# Reshaping an antibody interface against an ACT domain-containing protein

The surface covered by this antibody Fv comprised one face of a helix, the loop after it and the neighboring strands of an ACT domain-containing protein from unclassified Chloroflexota. The heavy chain (HC) lay mainly over the helix and loop, and the light chain (LC) over the strands and the start of the helix.

Target sequence: MAEVDDWITVAIIPPWGPNTIQRLWSKLNDAGIESSTYLDQETGRVLLRVHASEVRRAQEIAAQVGP

Starting Fv: VH: EVQLVESGGGLVQPGGSLRLSCAASGFTVSRYIIHWVRQAPGKGLEWVGLINPRRDRTIYDPKFQDRATISADNSKNTAYLQMNSLRAEDTAVYYCARQSFIGIGYWGQGTLVTVSS VL: DIQMTQSPSSLSASVGDRVTITCRASRDISYALNWYQQKPGKAPKVLIYYARYSMEGVPSRFSGSGSGTDYTLTISSLQPEDFATYYCLQSKSNPLTFGQGTKVEIK

Folding the sequences together gives this model.
């Protein structure tokens, strides 16, 4: 079983922008990959995260979109 | 291109029902959260609720919980808002909107519902 | 439910003025706040997300700030196209709630 609901970051703003992160977010949704957007208050950065089981698929999509 | 088009507005009598449609193009409705938001003439925005197809879940503002139903038909790529027991204060422009990475992002043009006594 | 109190409800300003609009949440929303602009007859459009980040294409004169329960939208030098109604939206918890809106009018 999964030990915890592990969220793994696949994109960070910056260097991603709102348009490129929006495209990535949409492509993840189209692929059926659940994602979570999170504000890291310590760094002030916006993180786009997926479950650990989806990281490989999400990283492939992220590479195609690019920041 | 992401587009949402609301329809089904018009004149309804108090106590009646409405069923609004949100026809989506440029994305698959079964993959995205769809929100419904309304705005009475000259008034502010009011969140009605959402459908989350990944979780097979709907969430409503409690003030609509007993009389609103949000649903989707994947074969028509369309989301719906059903409201019953309509009153004059339900007169509003009703928007559907798709979730984006930041929340409510892509909006339709709205459809006007008038509830007249 | 989280109540959002937006102020002022309306204001009159001249082109070039600095304009500030505030939203106060009834409890901490941890930056989960967006600012929307709405022009008459149009759907709202997102300007600022997570309290402080601009959407692409939003002029740099728009900025957001705040934390906890108190958040501010600032227009540093008002332009003719900025006359509109502005809303905040909290997305910390359901139900999602908008502020009451601020109508910015030409003086």
């Amino acid at each position: 079983m999964a030990e915890v609901d592990d969220w793994i970051t696949v994109a960070i703003i910056p260097p991603w922008g709102p348009n490129t992160i929006q495209r990535l977010w949409s492509k993840l949704n189209d692929a059926g990959i659940e994602s979570s957007t999170y504000l890291d208050q310590e760094t002030g950065r916006v993180l786009l995260r997926v479950h650990a089981s989806e990281v490989r698929r999400a990283q492939e999509i992220a590479a195609q979109v690019g920041p | 291109e992401v587009q949402l088009v609301e329809s089904g507005g018009g004149l309804v009598q108090p106590g009646g029902s409405l069923r609004l449609s949100c026809a989506a193009s440029g994305f698959t409705v079964s993959r995205y959260i769809i929100h419904w938001v309304r705005q009475a003439p000259g008034k502010g925005l009011e969140w009605v609720g959402l459908i989350n197809p990944r979780r097979d879940r709907t969430i409503y503002d409690p003030k609509f919980q007993d009389r609103a139903t949000i649903s989707a038909d994947n074969s028509k790529n369309t989301a719906y808002l059903q409201m019953n027991s309509l009153r004059a204060e339900d007169t509003a422009v009703y928007y559907c909107a798709r979730q984006s990475f930041i929340g409510i992002g892509y909006w339709g043009q709205g459809t006007l519902v008038t509830v007249s006594s | 439910d989280i109540q959002m109190t937006q102020s002022p409800s309306s204001l009159s300003a001249s082109v070039g003025d600095r304009v500030t609009i505030t939203c106060r949440a009834s409890r901490d929303i941890s930056y989960a706040l967006n600012w929307y602009q709405q022009k008459p007859g149009k759907a709202p459009k997102v300007l600022i997300y997570y309290a402080r980040y601009s959407m692409e294409g939003v002029p740099s004169r728009f900025s957001g700030s705040g934390s906890g329960t108190d958040y501010t939208l600032t227009i540093s030098s008002l332009q003719p196209e900025d006359f509109a109604t502005y809303y905040c939206l909290q997305s910390k918890s359901n139900p999602l709630t908008f502020g009451q809106g601020t109508k910015v009018e030409i003086k």

Antibody residues are marked HC or LC and numbered sequentially along each chain; unmarked residues belong to the target. All structures and effects on binding came from computational predictions, with nothing measured. Each variant was built on and compared with the reference, the best design up to that point.

## 1. HC Tyr106→Ser + LC Tyr50→Arg

HC Tyr106 rested against Gln22 on the target helix. LC Tyr50, in CDR-L2, hydrogen-bonded to the backbone of Thr37 and lay against Thr37, Leu39 and Val46.

The variant was a far poorer predicted binder, with no reliable placement on the target. Either lost tyrosine could have been responsible.

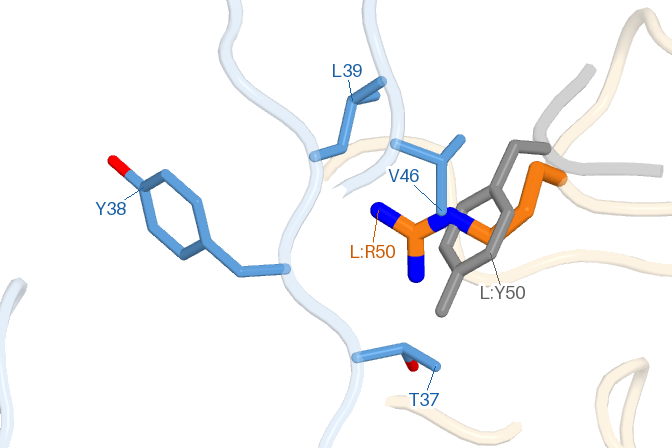
LC Tyr50→Arg, with the old side chain in gray, the new one in orange and target Thr37, Tyr38, Leu39 and Val46 in blue. Dashes in these pictures mark polar contacts in a single prediction; the description keeps to bonds found in a majority of the models.

## 2. LC Tyr50→Ser

This replacement put a small polar residue where the tyrosine had covered Thr37, Leu39 and Val46.

It alone made a far poorer predicted binder, so the starting Fv remained the reference. No convincing complex emerged. Serine probably could neither cover the hydrophobic patch nor carry its hydroxyl as far as Thr37.

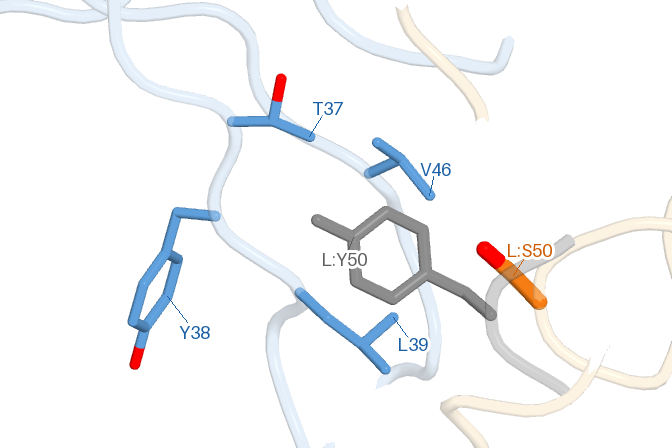
LC Tyr50→Ser beside target Thr37, Tyr38, Leu39 and Val46.

## 3. LC Tyr31→Lys

In CDR-L1, LC Tyr31 touched Leu39 and Gln41.

Lysine gave a better predicted binder, which became the reference. It kept the contact with Leu39 but not Gln41, which instead hydrogen-bonded to the backbone of LC Ser30. Elsewhere, HC Tyr32 lost its packing against Ser26. Lysine's aliphatic stem may have been enough for Leu39 while letting the loop settle closer to Gln41.

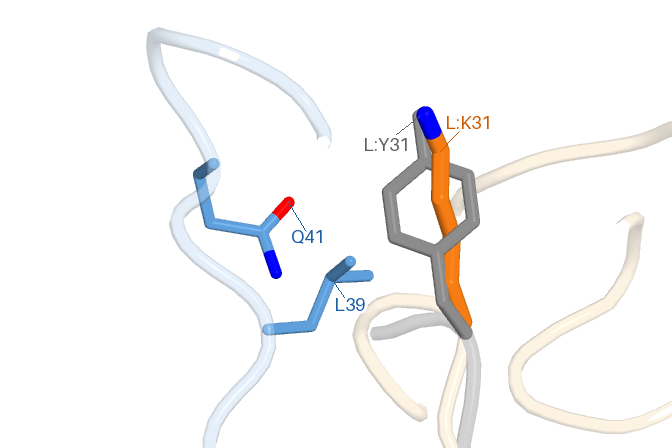
LC Tyr31→Lys with target Leu39 and Gln41.

## 4. HC Phe101→Leu + LC Glu56→Thr

HC Phe101, in CDR-H3, nestled among Pro18, Ile21, Gln22 and Trp25, its backbone hydrogen-bonding to Gln22 and Thr37. LC Glu56 touched Pro18 and hydrogen-bonded to Asn19.

The result was a much poorer predicted binder that could not be positioned with confidence. Leucine may have underfilled the hydrophobic site, or threonine fallen short of Asn19.

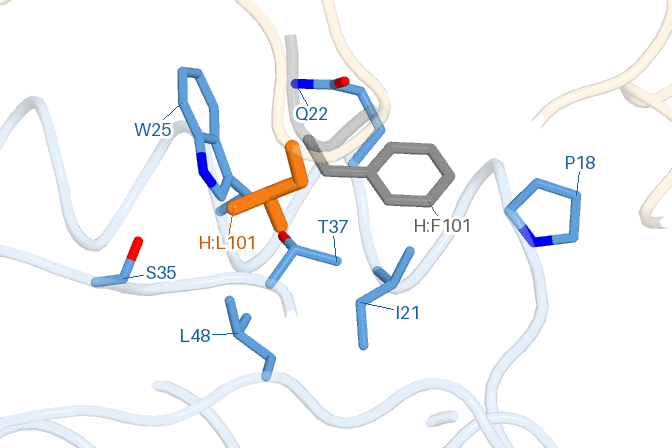
HC Phe101→Leu laid onto the reference pose, among target Pro18, Ile21, Gln22, Trp25 and Thr37.

## 5. HC Arg54→Phe + HC Gln99→Asp

HC Arg54, in CDR-H2, hydrogen-bonded to the backbone of Gly32 and leaned on Glu34. HC Gln99 touched Trp25.

Together the replacements produced a far better predicted binder, and both were carried forward. HC Phe54 spread across Asn29, Gly32, Ile33 and Glu34, while HC Asp99 still met Trp25. HC Arg31 gained contact with Gly32, and HC Arg98 lost its hydrogen bond to Ser26. A flat ring plausibly suited the exposed backbone around the glycine, although its contribution was not separated from the aspartate's.

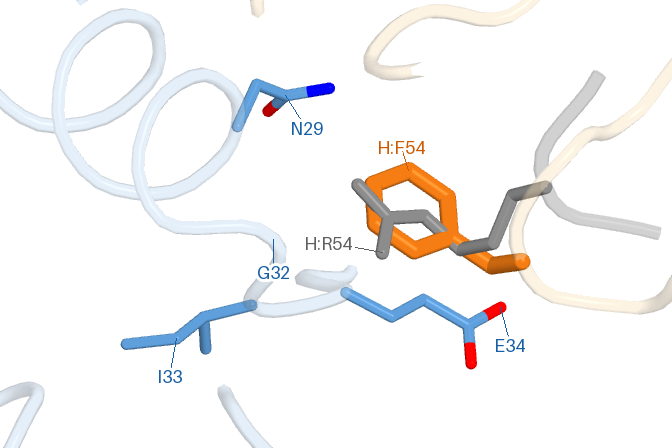
HC Arg54→Phe against target Asn29, Gly32, Ile33 and Glu34.

## 6. LC Glu56→Gly

In the new reference, LC Glu56 lay against Asn19, near the start of the helix.

Removing its side chain left a far poorer predicted binder with an uncertain pose. So modest a contact hardly explained the drop; glycine may also have loosened CDR-L2.

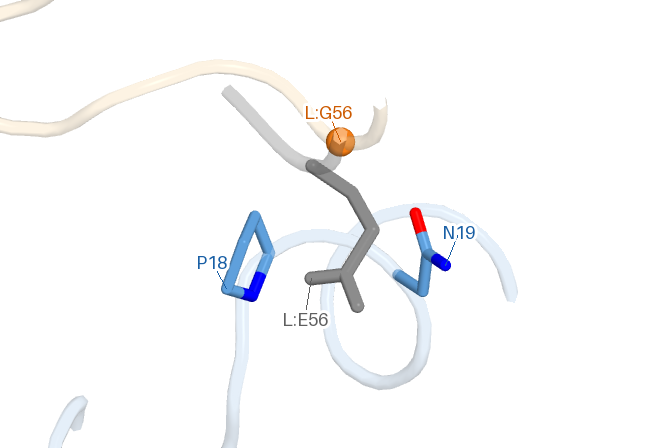
LC Glu56→Gly laid onto the reference pose, near target Pro18 and Asn19.

## 7. HC Phe54→Leu + LC Tyr50→Gln

HC Phe54 covered Asn29 and the loop from Gly32 to Glu34, while LC Tyr50 engaged Thr37, Leu39 and Val46.

Without these rings, the Fv was a much poorer predicted binder and had no dependable placement. Given variant 2, losing the tyrosine may have sufficed, leaving leucine's effect unknown.

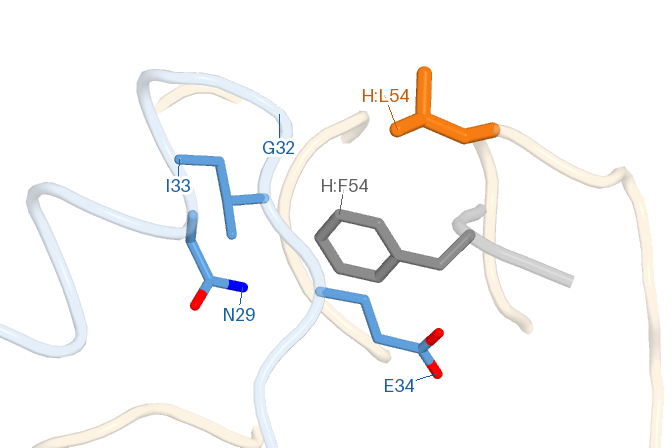
HC Phe54→Leu laid onto the reference pose, with target Asn29, Gly32, Ile33 and Glu34.

## 8. HC Phe54→Val + HC Asp99→Val

Valines replaced both the ring over the Gly32 loop and the aspartate touching Trp25.

This variant was a far poorer predicted binder, and its contacts could not be assigned. Short, branched valine might have covered too little of the loop or disturbed CDR-H3.

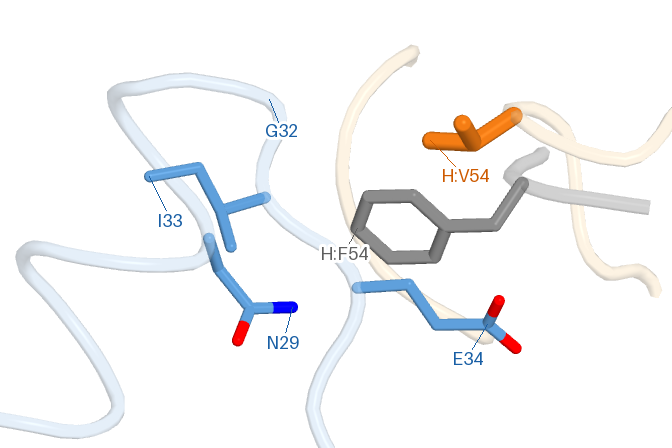
HC Phe54→Val laid onto the reference pose, facing target Asn29, Gly32, Ile33 and Glu34.

## 9. HC Tyr32→Ser + HC Ser100→Trp

HC Tyr32, in CDR-H1, lay along Trp25, Ser26 and Asn29, hydrogen-bonding to Asp30 and the Ser26 backbone. HC Ser100 only grazed Gln22 and Trp25.

A far poorer predicted binder resulted, without a trustworthy complex. The pair may have removed a grip on the helix, added bulk where there was little room, or both.

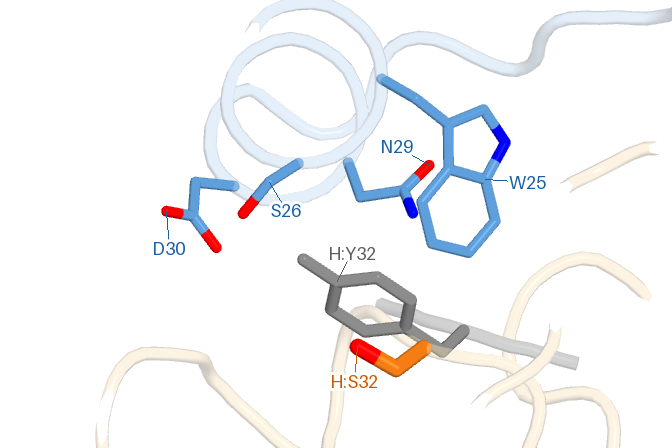
HC Tyr32→Ser alongside target Trp25, Ser26, Asn29 and Asp30.

## 10. HC Ser100→Arg + LC Tyr49→Trp

HC Ser100 sat at the fringe of Gln22 and Trp25, and the framework residue LC Tyr49 touched Pro18.

Enlarging both made a much poorer predicted binder. Crowding near the helix was a possible cause, but there was no reliable pose to confirm it.

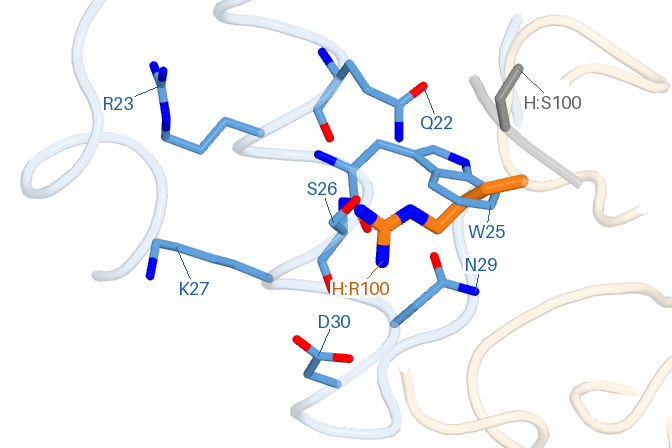
HC Ser100→Arg laid onto the reference pose, near target Gln22, Trp25, Ser26 and Asn29.

## 11. LC Arg52→Asn + LC Glu56→Leu

Within CDR-L2, LC Arg52 brushed Gly44 and LC Glu56 met Asn19.

The variant proved a far poorer predicted binder, its orientation unresolved. As in variants 4 and 6, losing the glutamate may have mattered, since leucine offers polar Asn19 no hydrogen bonds. The other replacement could also have contributed.

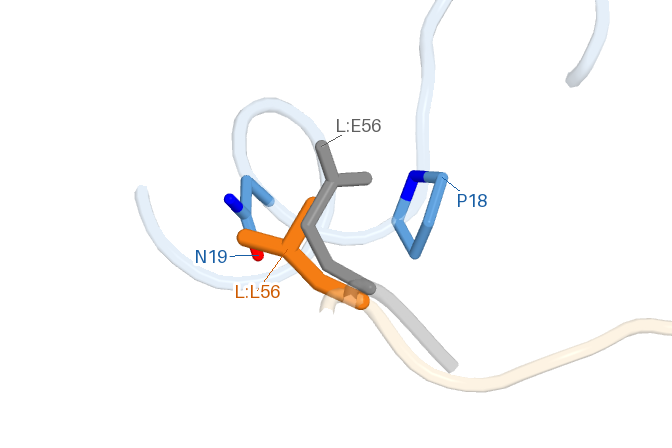
LC Glu56→Leu laid onto the reference pose, beside target Pro18 and Asn19.

## 12. LC Tyr50→Phe

This replacement kept the ring that lay against Leu39 and Val46 and removed the hydroxyl bonded to the Thr37 backbone.

Even that yielded a far poorer predicted binder with no credible placement. A ring alone was evidently insufficient, suggesting that the hydrogen bond helped fix the light chain against the strand.

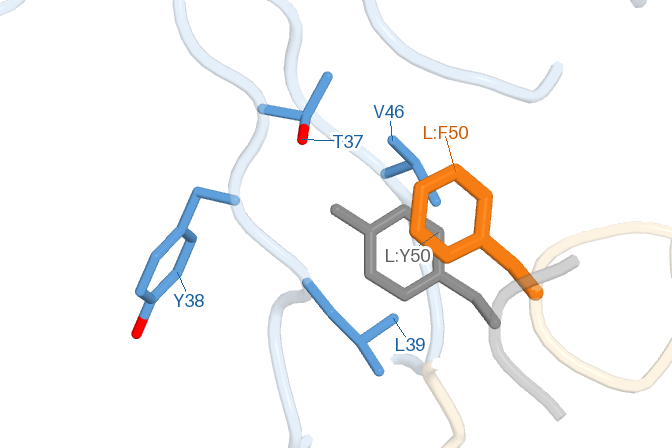
LC Tyr50→Phe with target Thr37, Tyr38, Leu39 and Val46.

## 13. HC Arg98→Gln + LC Tyr53→Leu

HC Arg98 by now only skimmed Gln22, Trp25 and Ser26. LC Tyr53 touched Val46 and hydrogen-bonded to the Gly44 backbone.

The pair gave a better predicted binder and became the reference. HC Gln98 made no consistent target contact, and LC Leu53 scarcely reached Val46. Elsewhere, HC Phe101 gained packing against Thr37, LC Tyr50 formed a new hydrogen bond to that residue, and LC Met55 met Pro18, while HC Tyr32 and HC Asp99 lost contact with Trp25. The benefit therefore seemed indirect and could not be assigned to either replacement.

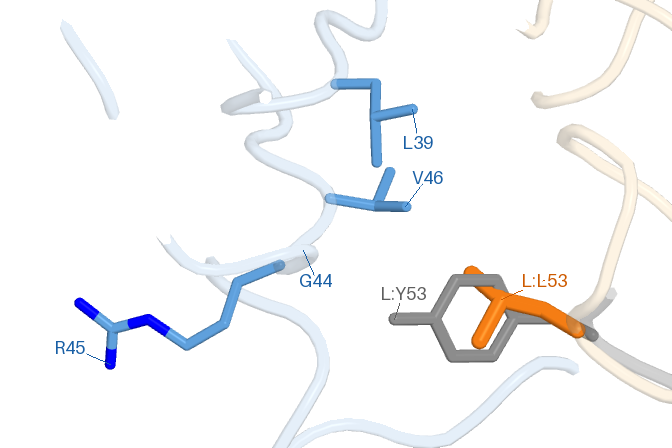
LC Tyr53→Leu near target Leu39, Gly44, Arg45 and Val46.

## 14. HC Tyr106→Ser

The CDR-H3 tyrosine resting against Gln22 was replaced on its own.

The variant was about as good a predicted binder as the reference, which was retained. Serine made no lasting target contact, HC Phe101 lost its backbone hydrogen bond to Gln22, and LC Met55 left Pro18. These contacts appeared dispensable, pointing to LC Tyr50→Arg as the likelier problem in variant 1.

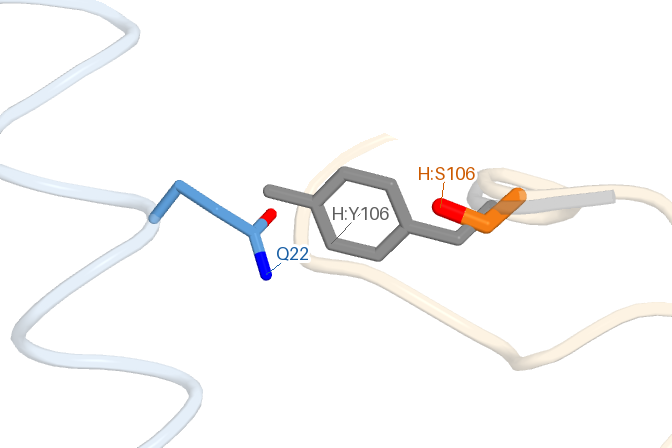
HC Tyr106→Ser next to target Gln22.

## 15. HC Phe54→Asp + LC Met55→Trp

HC Phe54 lay over Asn29 and the loop ending at Glu34, and LC Met55 touched Pro18.

The outcome was a far poorer predicted binder that lacked a well-defined pose. Aspartate may have been repelled by Glu34, or tryptophan may have been too bulky beside Pro18.

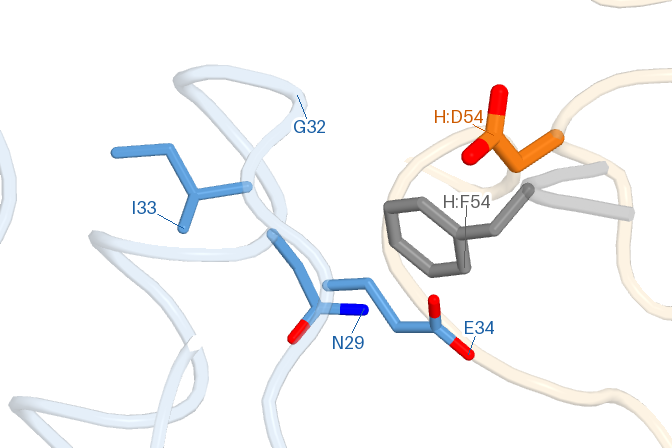
HC Phe54→Asp laid onto the reference pose, by target Asn29, Gly32, Ile33 and Glu34.

## 16. HC Phe101→Trp + LC Tyr50→Gln

HC Phe101 filled the site formed by Pro18, Ile21, Gln22, Trp25 and Thr37. LC Tyr50 hydrogen-bonded to Thr37 and covered Leu39 and Val46.

This was a much poorer predicted binder, and its pose shifted. HC Trp101 reached Ile13 but lost the packing against Thr37 and the backbone bond to Gln22, while LC Gln50 made only glancing contacts. HC Tyr32 no longer packed against Ser26 or Asp30, nor LC Tyr49 against Pro18. A larger ring and a weakened hold on the strands may together have displaced the Fv.

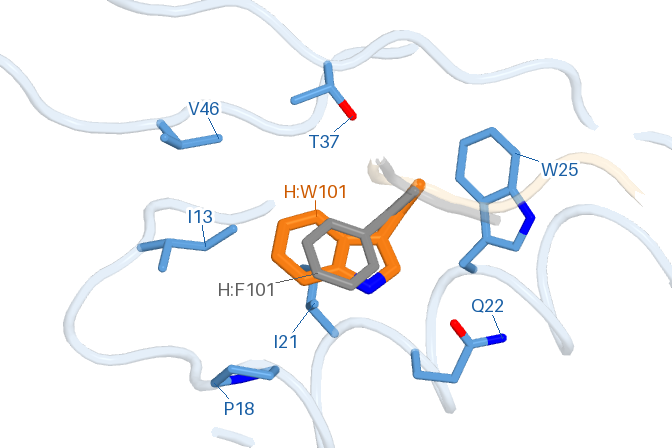
HC Phe101→Trp among target Ile13, Pro18, Ile21, Gln22, Trp25 and Thr37.

## The resulting design

Variant 13 was the best overall and a far better predicted binder than the starting Fv, with a confidently modelled interface. It carried HC Arg54→Phe + HC Arg98→Gln + HC Gln99→Asp + LC Tyr31→Lys + LC Tyr53→Leu.

Final Fv: VH: EVQLVESGGGLVQPGGSLRLSCAASGFTVSRYIIHWVRQAPGKGLEWVGLINPFRDRTIYDPKFQDRATISADNSKNTAYLQMNSLRAEDTAVYYCAQDSFIGIGYWGQGTLVTVSS VL: DIQMTQSPSSLSASVGDRVTITCRASRDISKALNWYQQKPGKAPKVLIYYARLSMEGVPSRFSGSGSGTDYTLTISSLQPEDFATYYCLQSKSNPLTFGQGTKVEIK

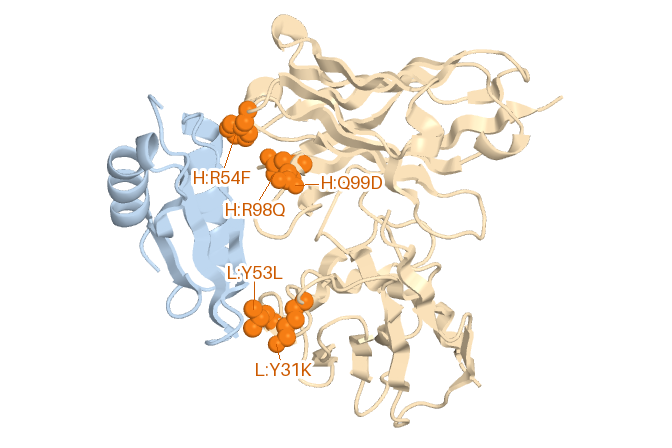
The final complex, with the target in pale blue, the Fv in pale orange and side chains that differ from the start as orange spheres.

## What the predictions favored

The clearest preference was for LC Tyr50, with a ring for Leu39 and Val46 and a hydroxyl for Thr37. Along the helix, the modelled interface rested on HC Phe101 between Pro18 and Trp25, HC Tyr32 bonding to Ser26 and Asp30, and the long, polar LC Glu56 beside Asn19. The following loop was met by aromatic HC Phe54 and a salt bridge from HC Arg55 to Glu34. Support for these three HC aromatics came only from paired replacements.

The periphery was more tolerant, favoring lysine at LC 31 and accepting smaller residues at LC 53, HC 98 and HC 106. The predictions argued against replacing LC Tyr50, even with phenylalanine, and against glycine at LC 56. More tentatively, they disfavored resizing HC Phe101, shrinking HC Tyr32, placing aliphatic or acidic residues at HC 54, and adding bulk at HC 100, LC 49 or LC 55.